Tuning a minibinder against a phage helicase

The target is an ATP-dependent DNA helicase from an unclassified Caudoviricetes virus, possibly just one domain of it: MNKPQRLILNLKGGDEVRLGGLTLLTVHEVGQPMLKATISAQILKGDEHCIFDHNEDNWKDLESLDSVVVGLGDRLLIGTVEILVASISKRYGEVRLSFQSYDEETAKLLKNLKESLR

The starting binder is a 70-residue helical minibinder: LLDYFLELAKGLTDEKDIIYFANEMLDYIEDKDSKKARKYRRKIDEVMEENDEDELEKVIEIFKEFEKEQ

This is the structural model for those sequences.
């Protein structure tokens, strides 16, 4: 199985991104608490929403998508989209998120979004 | 930059560790030459977006490119 291409976005507080299996991802705060970012997601269907637990090396259900606090290296699975926190910059107030999916249709939507932003 | 640091990087296999390495090197570049930092961050982003099997090697080569320019 080939690894899917990623879409990398640098997002600030207030930014919104519509993704394939996600209806809307919103960045709320960056750097509060330090080296963290707060995001939310709105899902059109009752898809999975999980965060990777590094201590147990396994995915755990998220209780809510309304206010998710993430740090560097955290991984989220929302629907068919995997999101990796690639960096958090207090200097620029930015979170760098990496998006990928093994679902073919979702991967096409991410690729199309990447090309539209170029 | 010491070859020892680059040798440690070659052993990385986990994506989280590769990201930490890239961020540390981008911070180093920012400290040395802030004018070039956005250029190298963009180069790293492009390599990671391709997600090829030689991603780590490409990241290391980008940092070697910076070192040669110093």
């Amino acid at each position: 199985m080939n690894k899917p291409q990623r879409l990398i976005l640098n997002l600030k507080g207030g930014d919104e991104v519509r993704l394939g299996g996600l209806t809307l991802l919103t960045v709320h705060e960056v750097g509060q608490p330090m080296l963290k970012a707060t995001i939310s997601a709105q899902i059109l269907k009752g898809d999975e929403h999980c965060i990777f637990d590094h201590n147990e090396d396994n995915w755990k259900d998220l209780e809510s998508l309304d206010s998710v606090v993430v740090g560097l290296g955290d991984r989220l699975l929302i629907g068919t989209v995997e999101i990796l926190v690639a960096s958090i910059s207090k200097r620029y107030g930015e979170v760098r998120l990496s998006f990928q999916s093994y679902d073919e249709e979702t991967a096409k939507l991410l690729k199309n979004l990447k090309e539209s932003l170029r | 930059l010491l070859d020892y640091f680059l040798e440690l990087a070659k052993g990385l296999t986990d994506e989280k560790d590769i990201i930490y390495f890239a961020n540390e090197m981008l911070d180093y570049i920012e400290d040395k030459d802030s004018k070039k930092a956005r250029k190298y961050r963009r180069k790293i982003d492009e390599v990671m977006e391709e997600n090829d099997e030689d991603e780590l090697e490409k990241v290391i080569e980008i940092f070697k490119e910076f070192e040669k320019e110093q």

The site is a face of the target's strands, where hydrophobic I8, L84 and A86 lie among positively charged R6 and R96. The binder meets it mainly with helices 2 and 3 and the loop after them. Every complex described here is a model, and every outcome is a prediction, not a measurement. Each trial is compared with the reference, the best design up to that point.

Trial 1 combines E30I and E49V. Binder E30 hydrogen-bonds to target Y92, while binder E49 packs against target R6, L7, I8 and K114, makes backbone hydrogen bonds and forms a salt bridge with R118. The calculation disfavors the pair and finds no reliable pose. Hydrophobic replacements cannot supply the side chains' polar bonds, a plausible cost.

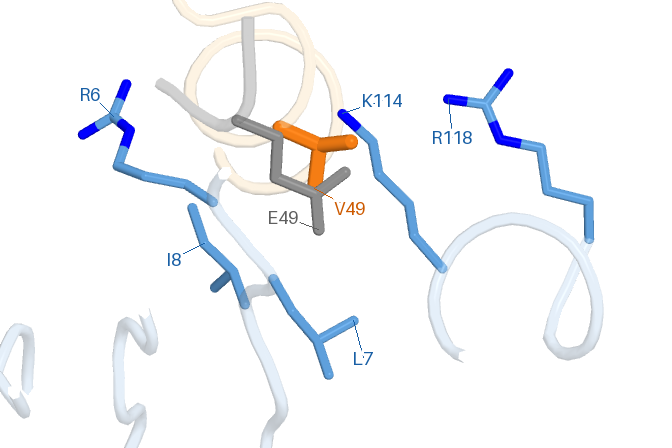
E49V beside target R6, L7, I8, K114 and R118, with the old side chain gray, the new one orange and target residues blue. Only one of the repeated predictions is pictured each time, with dashes for its possible hydrogen bonds; the discussion ignores those that don't recur across predictions.

Trial 2 makes E15L, N23V, M48E and N51E. The original residues bond to the target: E15 and the M48 backbone to R6, N23 to A86 and R96, and N51 to K3, P4 and R6. The set is disfavored, and its placement is uncertain. Disrupting several polar contacts at once may be responsible.

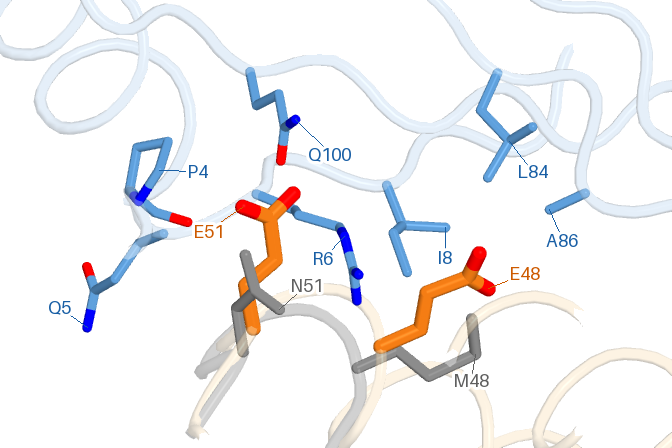
N51E and M48E near target P4, R6 and I8.

Trial 3 pairs Y20I with E50D. Binder Y20 packs against target L72 and hydrogen-bonds to its backbone; E50 only grazes target Q5. The calculation is indifferent, so the reference stays. I20 settles against target L84 and D50 makes a backbone hydrogen bond with target K3, suggesting that the tyrosine's contacts are replaceable.

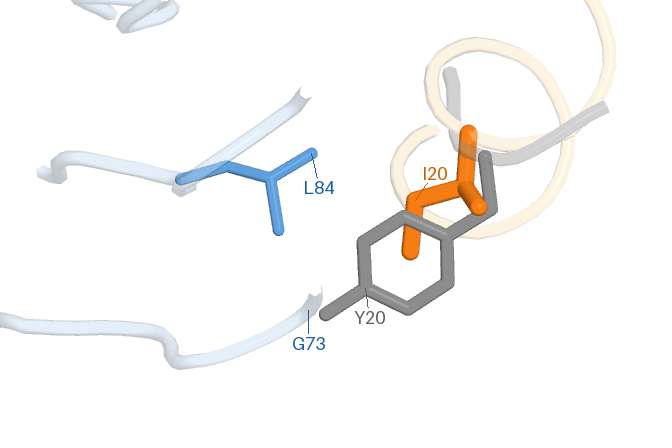
Y20I with target G73 and L84.

Trial 4 introduces E15Q, Y20H, L26S and E55D. Binder E15 and E55 form salt bridges with target R6, Y20 rests on target L72, and L26 brushes target R96. The variant is disfavored, with no trustworthy pose. Neutralizing one acid and shortening the other could loosen the hold on that arginine, though the other substitutions may contribute.

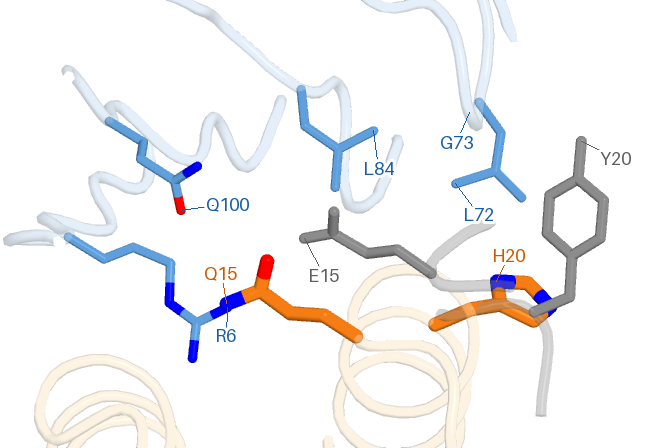
E15Q and Y20H near target R6, L72 and L84.

Trial 5 makes Y20L alone, again removing the tyrosine's hydrogen bond to the backbone of target L72. This is favored by the calculation and becomes the reference. L20 packs against target L72, G73 and A86, while binder I19 and M48 gain packing on target R6 and I8, respectively. A compact hydrophobic side chain seems to seat the helix better on this largely nonpolar patch.

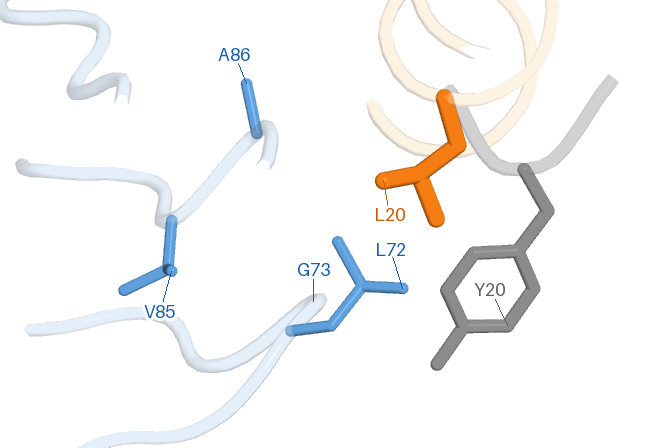
Y20L with target L72, G73 and A86.

Trial 6 brings K16R and N23S. Binder K16 lies on target L84, while N23 packs against target A86 and S87 and hydrogen-bonds to R96. The calculation favors the pair, and both carry forward. R16 keeps the packing and forms a salt bridge with target E82, despite approaching positively charged R75. S23 retains A86 and R96. Arginine's reach or serine's smaller bulk could explain the gain.

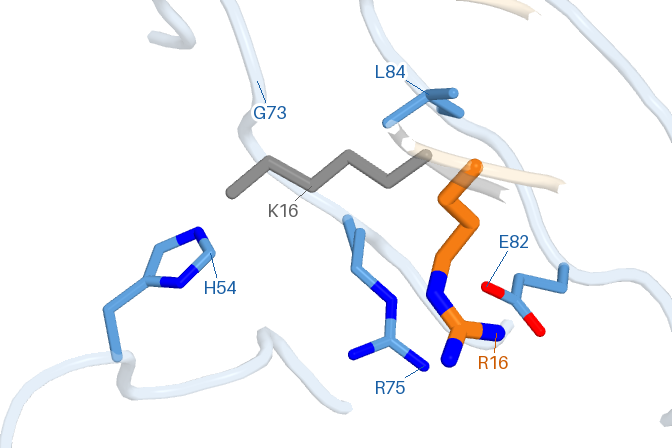
K16R with target R75, E82 and L84.

Trial 7 tests L20F and E30R. Binder L20 covers target G73 and A86, and E30 leans on target Y92. The result is neither favored nor disfavored, and neither substitution is kept. F20 adds packing on target L84 and R30 pairs with target E94, but binder R16 loses its salt bridge and I19 loses some packing. Gains and losses apparently cancel.

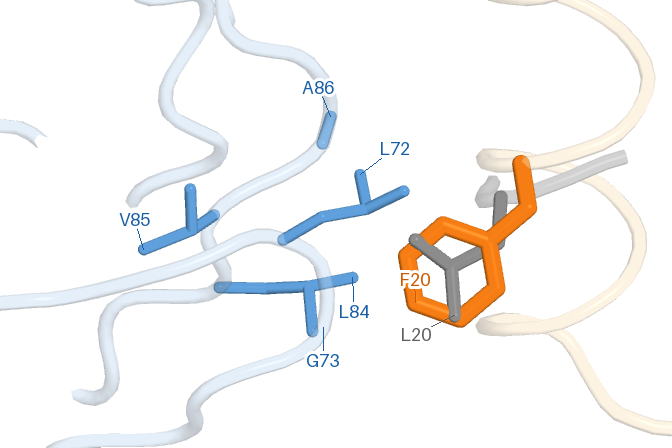
L20F with target G73, L84 and A86.

Trial 8 combines S34Y and D45N. Binder S34 just reaches target Y92; D45 packs on target I8, hydrogen-bonds to N10 and forms a salt bridge with R96. The calculation strongly disfavors this variant and cannot place it confidently. Either the bulky tyrosine or the lost charge might be responsible, and this trial cannot separate them.

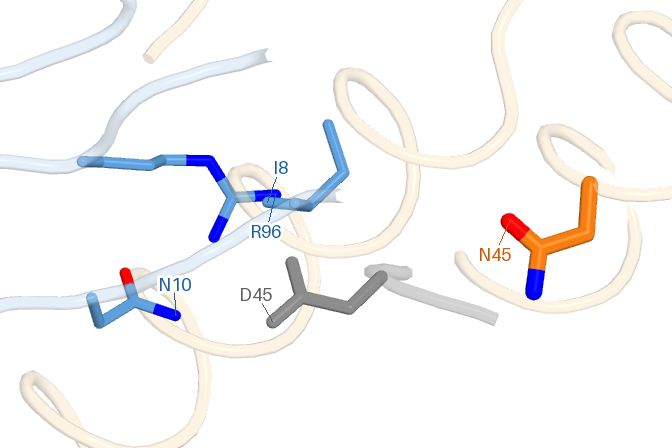
D45N near target I8, N10 and R96.

Trial 9 makes R41F and I44L. Binder R41 packs on target N10 and forms a salt bridge with E94, while I44 skims target R96. The pair is disfavored. F41 scarcely reaches the target, L44 has no lasting contact, and binder S23 and D45 lose hydrogen bonds. An aromatic ring may be a poor match for this polar corner.

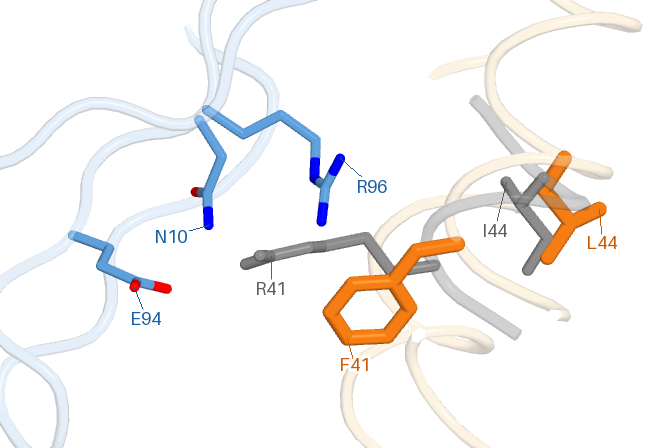
R41F and I44L with target N10, E94 and R96.

In trial 10, the substitutions are D27F and N51M. Binder D27 lightly touches target S87, while N51 packs against target R6 and hydrogen-bonds to it and to K3. The calculation disfavors the change. The binder shifts, M51 holds target R6 only through a backbone hydrogen bond, and F27 merely grazes target R91. Binder E15 also loses its salt bridge, so a disturbed network around the arginine is a likely cause.

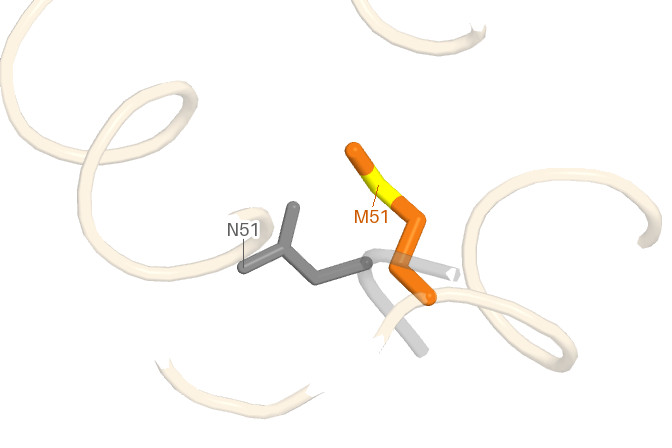
Close-up of N51M on the binder.

Trial 11 introduces E15H, L20I, S23Y and E30W. Binder E15 bonds to target R6 and Q100, L20 covers target G73 and A86, S23 meets target A86 and R96, and E30 lies on target Y92. The set is disfavored. I20 moves to target L72, Y23 packs on target I8 and R96, and W30 bonds to Y92, but H15 only packs against R6. The new contacts apparently fail to repay the lost polar bonds.

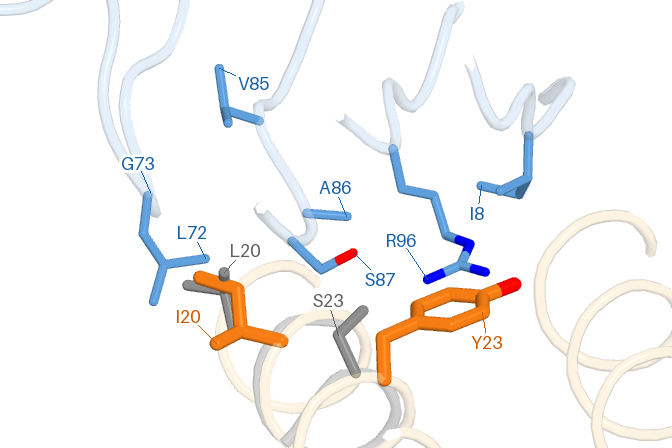
L20I and S23Y with target I8, L72, A86 and R96.

Trial 12 makes F21L, S34P, K35G and D45N. Binder F21 and K35 have no consistent target contact, S34 brushes target Y92, and D45 engages target I8, N10 and R96. The calculation favors the set, which becomes the reference. N45 keeps only the packing on I8, and the other new residues stay off the target. Binder L20 gains target L84, and S23 bonds to the backbone of target A86. Proline and glycine may adjust the start of helix 3, but no substitution can be credited alone. Since D45N is tolerated here, S34Y becomes the likelier problem in trial 8.

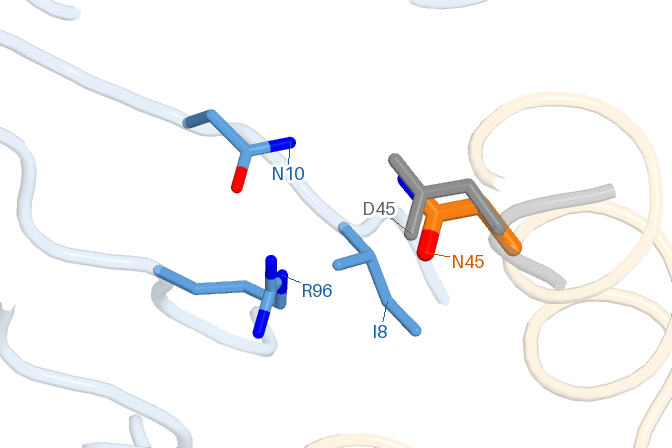
D45N with target I8, N10 and R96.

Trial 13 pairs E15Q with R41Y. Binder E15 has its salt bridge to target R6 and hydrogen bond to Q100, while R41 packs on target N10 and pairs with E94. The variant is strongly disfavored. The pose shifts, Q15 offers only a hydrogen bond to R6, and Y41 retains just the packing on N10. Losing both salt bridges probably matters.

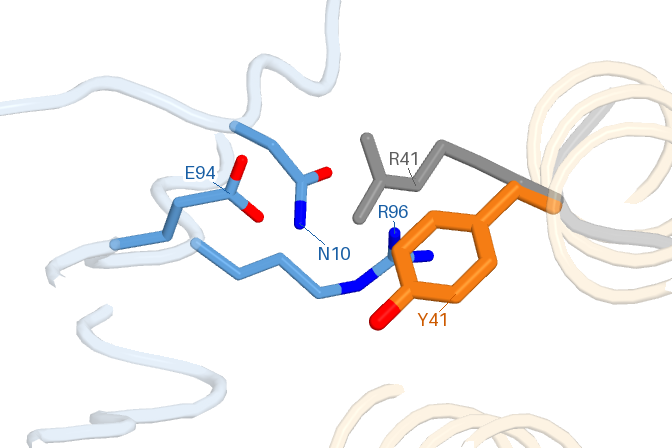
R41Y with target N10, E94 and R96.

Trial 14 makes M48R alone. Binder M48 packs against target I8 and hydrogen-bonds through its backbone to target R6. The calculation strongly disfavors it, leaving no dependable pose. Arginine probably spoils a hydrophobic contact while bringing positive charge near another arginine.

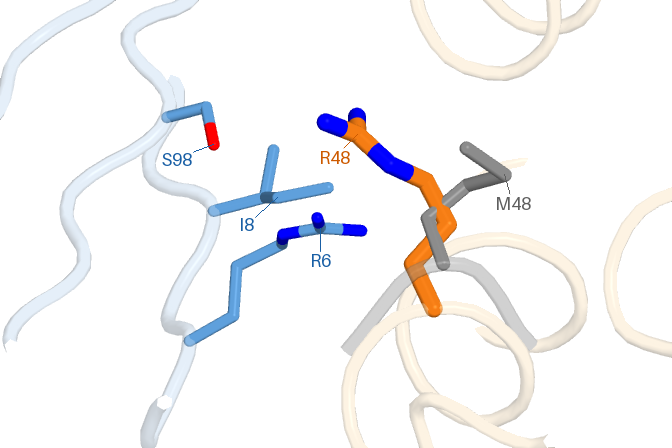
M48R near target R6, I8 and S98.

Trial 15 combines L20K and N51D. Binder L20 covers target G73, L84 and A86, and N51 packs against and hydrogen-bonds to target R6. This pair is strongly disfavored, with no convincing placement. Burying lysine's charge on a hydrophobic patch would be costly, although aspartate, lacking asparagine's side-chain hydrogen bond donor, may share the blame.

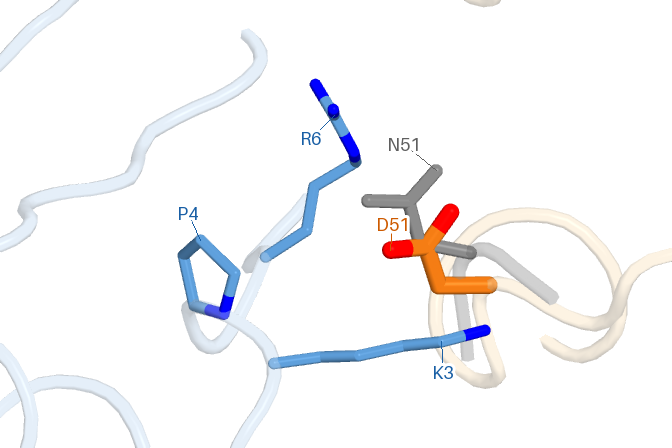
N51D with target K3, P4 and R6.

Trial 16 makes L1M and L26I. Binder L1 lies away from the interface, and L26 packs on target R96. The calculation favors the pair, making it the reference. M1 stays off the target and I26 keeps the same partner, while binder R41 loses its contacts with target N10 and E94 and is no longer close to R96. Less charge repulsion might help, but the contacts do not clearly explain the gain.

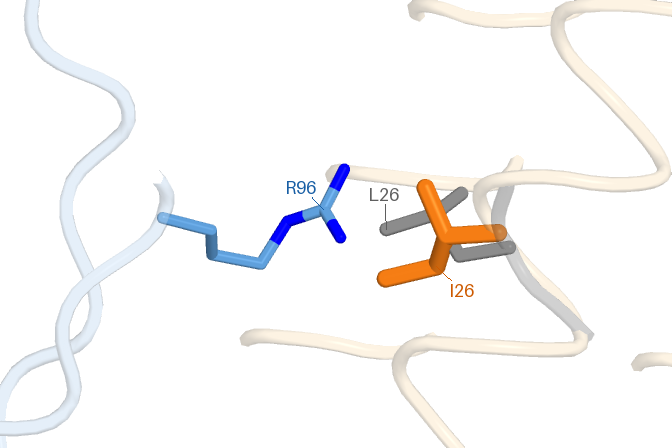
L26I with target R96.

Trial 17 tests K36L, at a helix 3 position without sustained target contact. The calculation shows no real preference, and the reference stands. L36 also stays clear of the target, which probably explains the lack of effect.

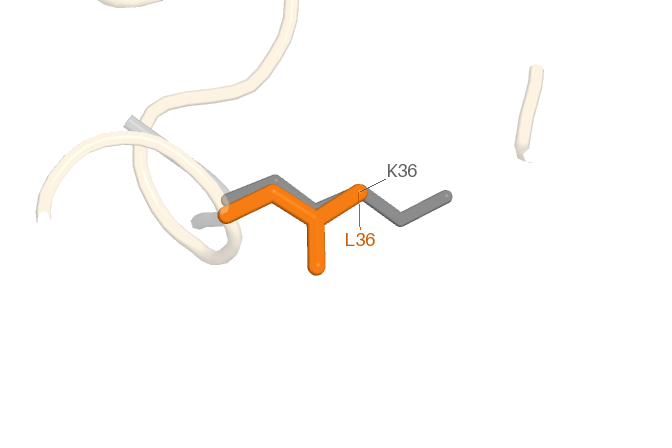
Close-up of K36L on the binder.

Trial 18 introduces E15W and N51L. Both original residues hold target R6, E15 by a salt bridge and N51 by packing and a hydrogen bond. The calculation strongly disfavors the pair. The binder adopts a different pose, with W15 off the target and L51 making only a backbone hydrogen bond to R6. Hydrophobic side chains seem unable to replace this polar grip.

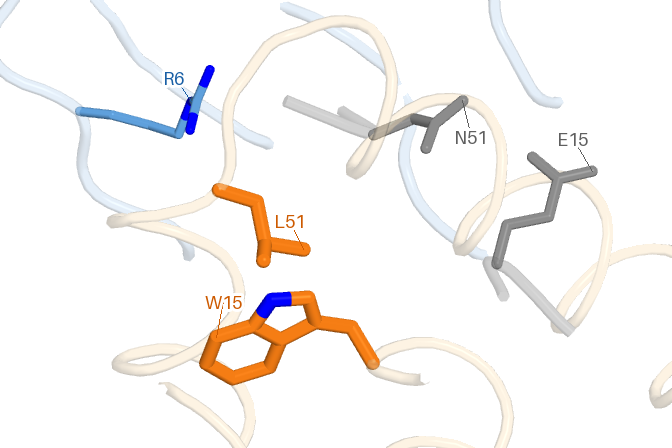
N51L and E15W with target R6.

The best design comes from trial 16 and carries L1M, K16R, Y20L, F21L, N23S, L26I, S34P, K35G and D45N. Its modeled interface is confident, and the calculation strongly favors it over the start.

Its sequence is: MLDYFLELAKGLTDERDIILLASEMIDYIEDKDPGKARKYRRKINEVMEENDEDELEKVIEIFKEFEKEQ

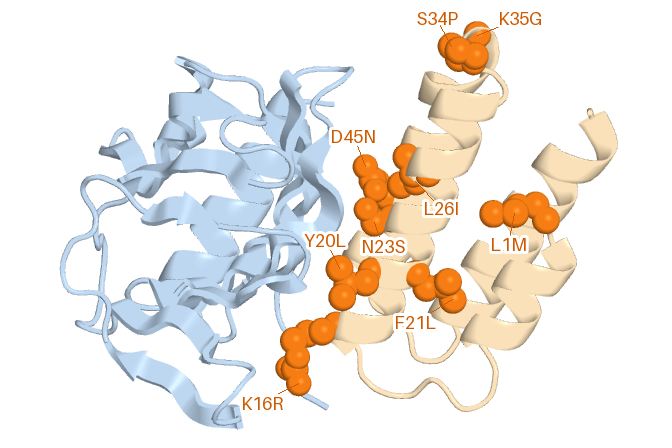
The final complex, with the target pale blue, the binder pale orange and side chains that differ from the start as orange spheres.

The predictions favor a binder that surrounds target R6 with acidic and polar partners: E15, E55 and N51, backed by the M48 backbone. Every variant altering binder position 15 or 51 is disfavored, although always alongside other substitutions. Binder E49 ties down the same strand and reaches target K114.

They also favor hydrophobic cover for the target's nonpolar patches, with binder I19 and L20 over L84 and A86, and binder M48 on I8. Leucine at 20 and methionine at 48 have the most direct support. The best model adds R16 lying across target L84, and meets target R96 with a small polar S23, hydrophobic I26 and acidic D27 and E30.

The predictions argue against positive charge at binder position 48, and probably 20, and against trading the polar partners of target R6 for hydrophobic ones. Aromatic residues at binder positions 23, 27, 34 and 41 appear only in disfavored combinations, so added bulk there deserves caution.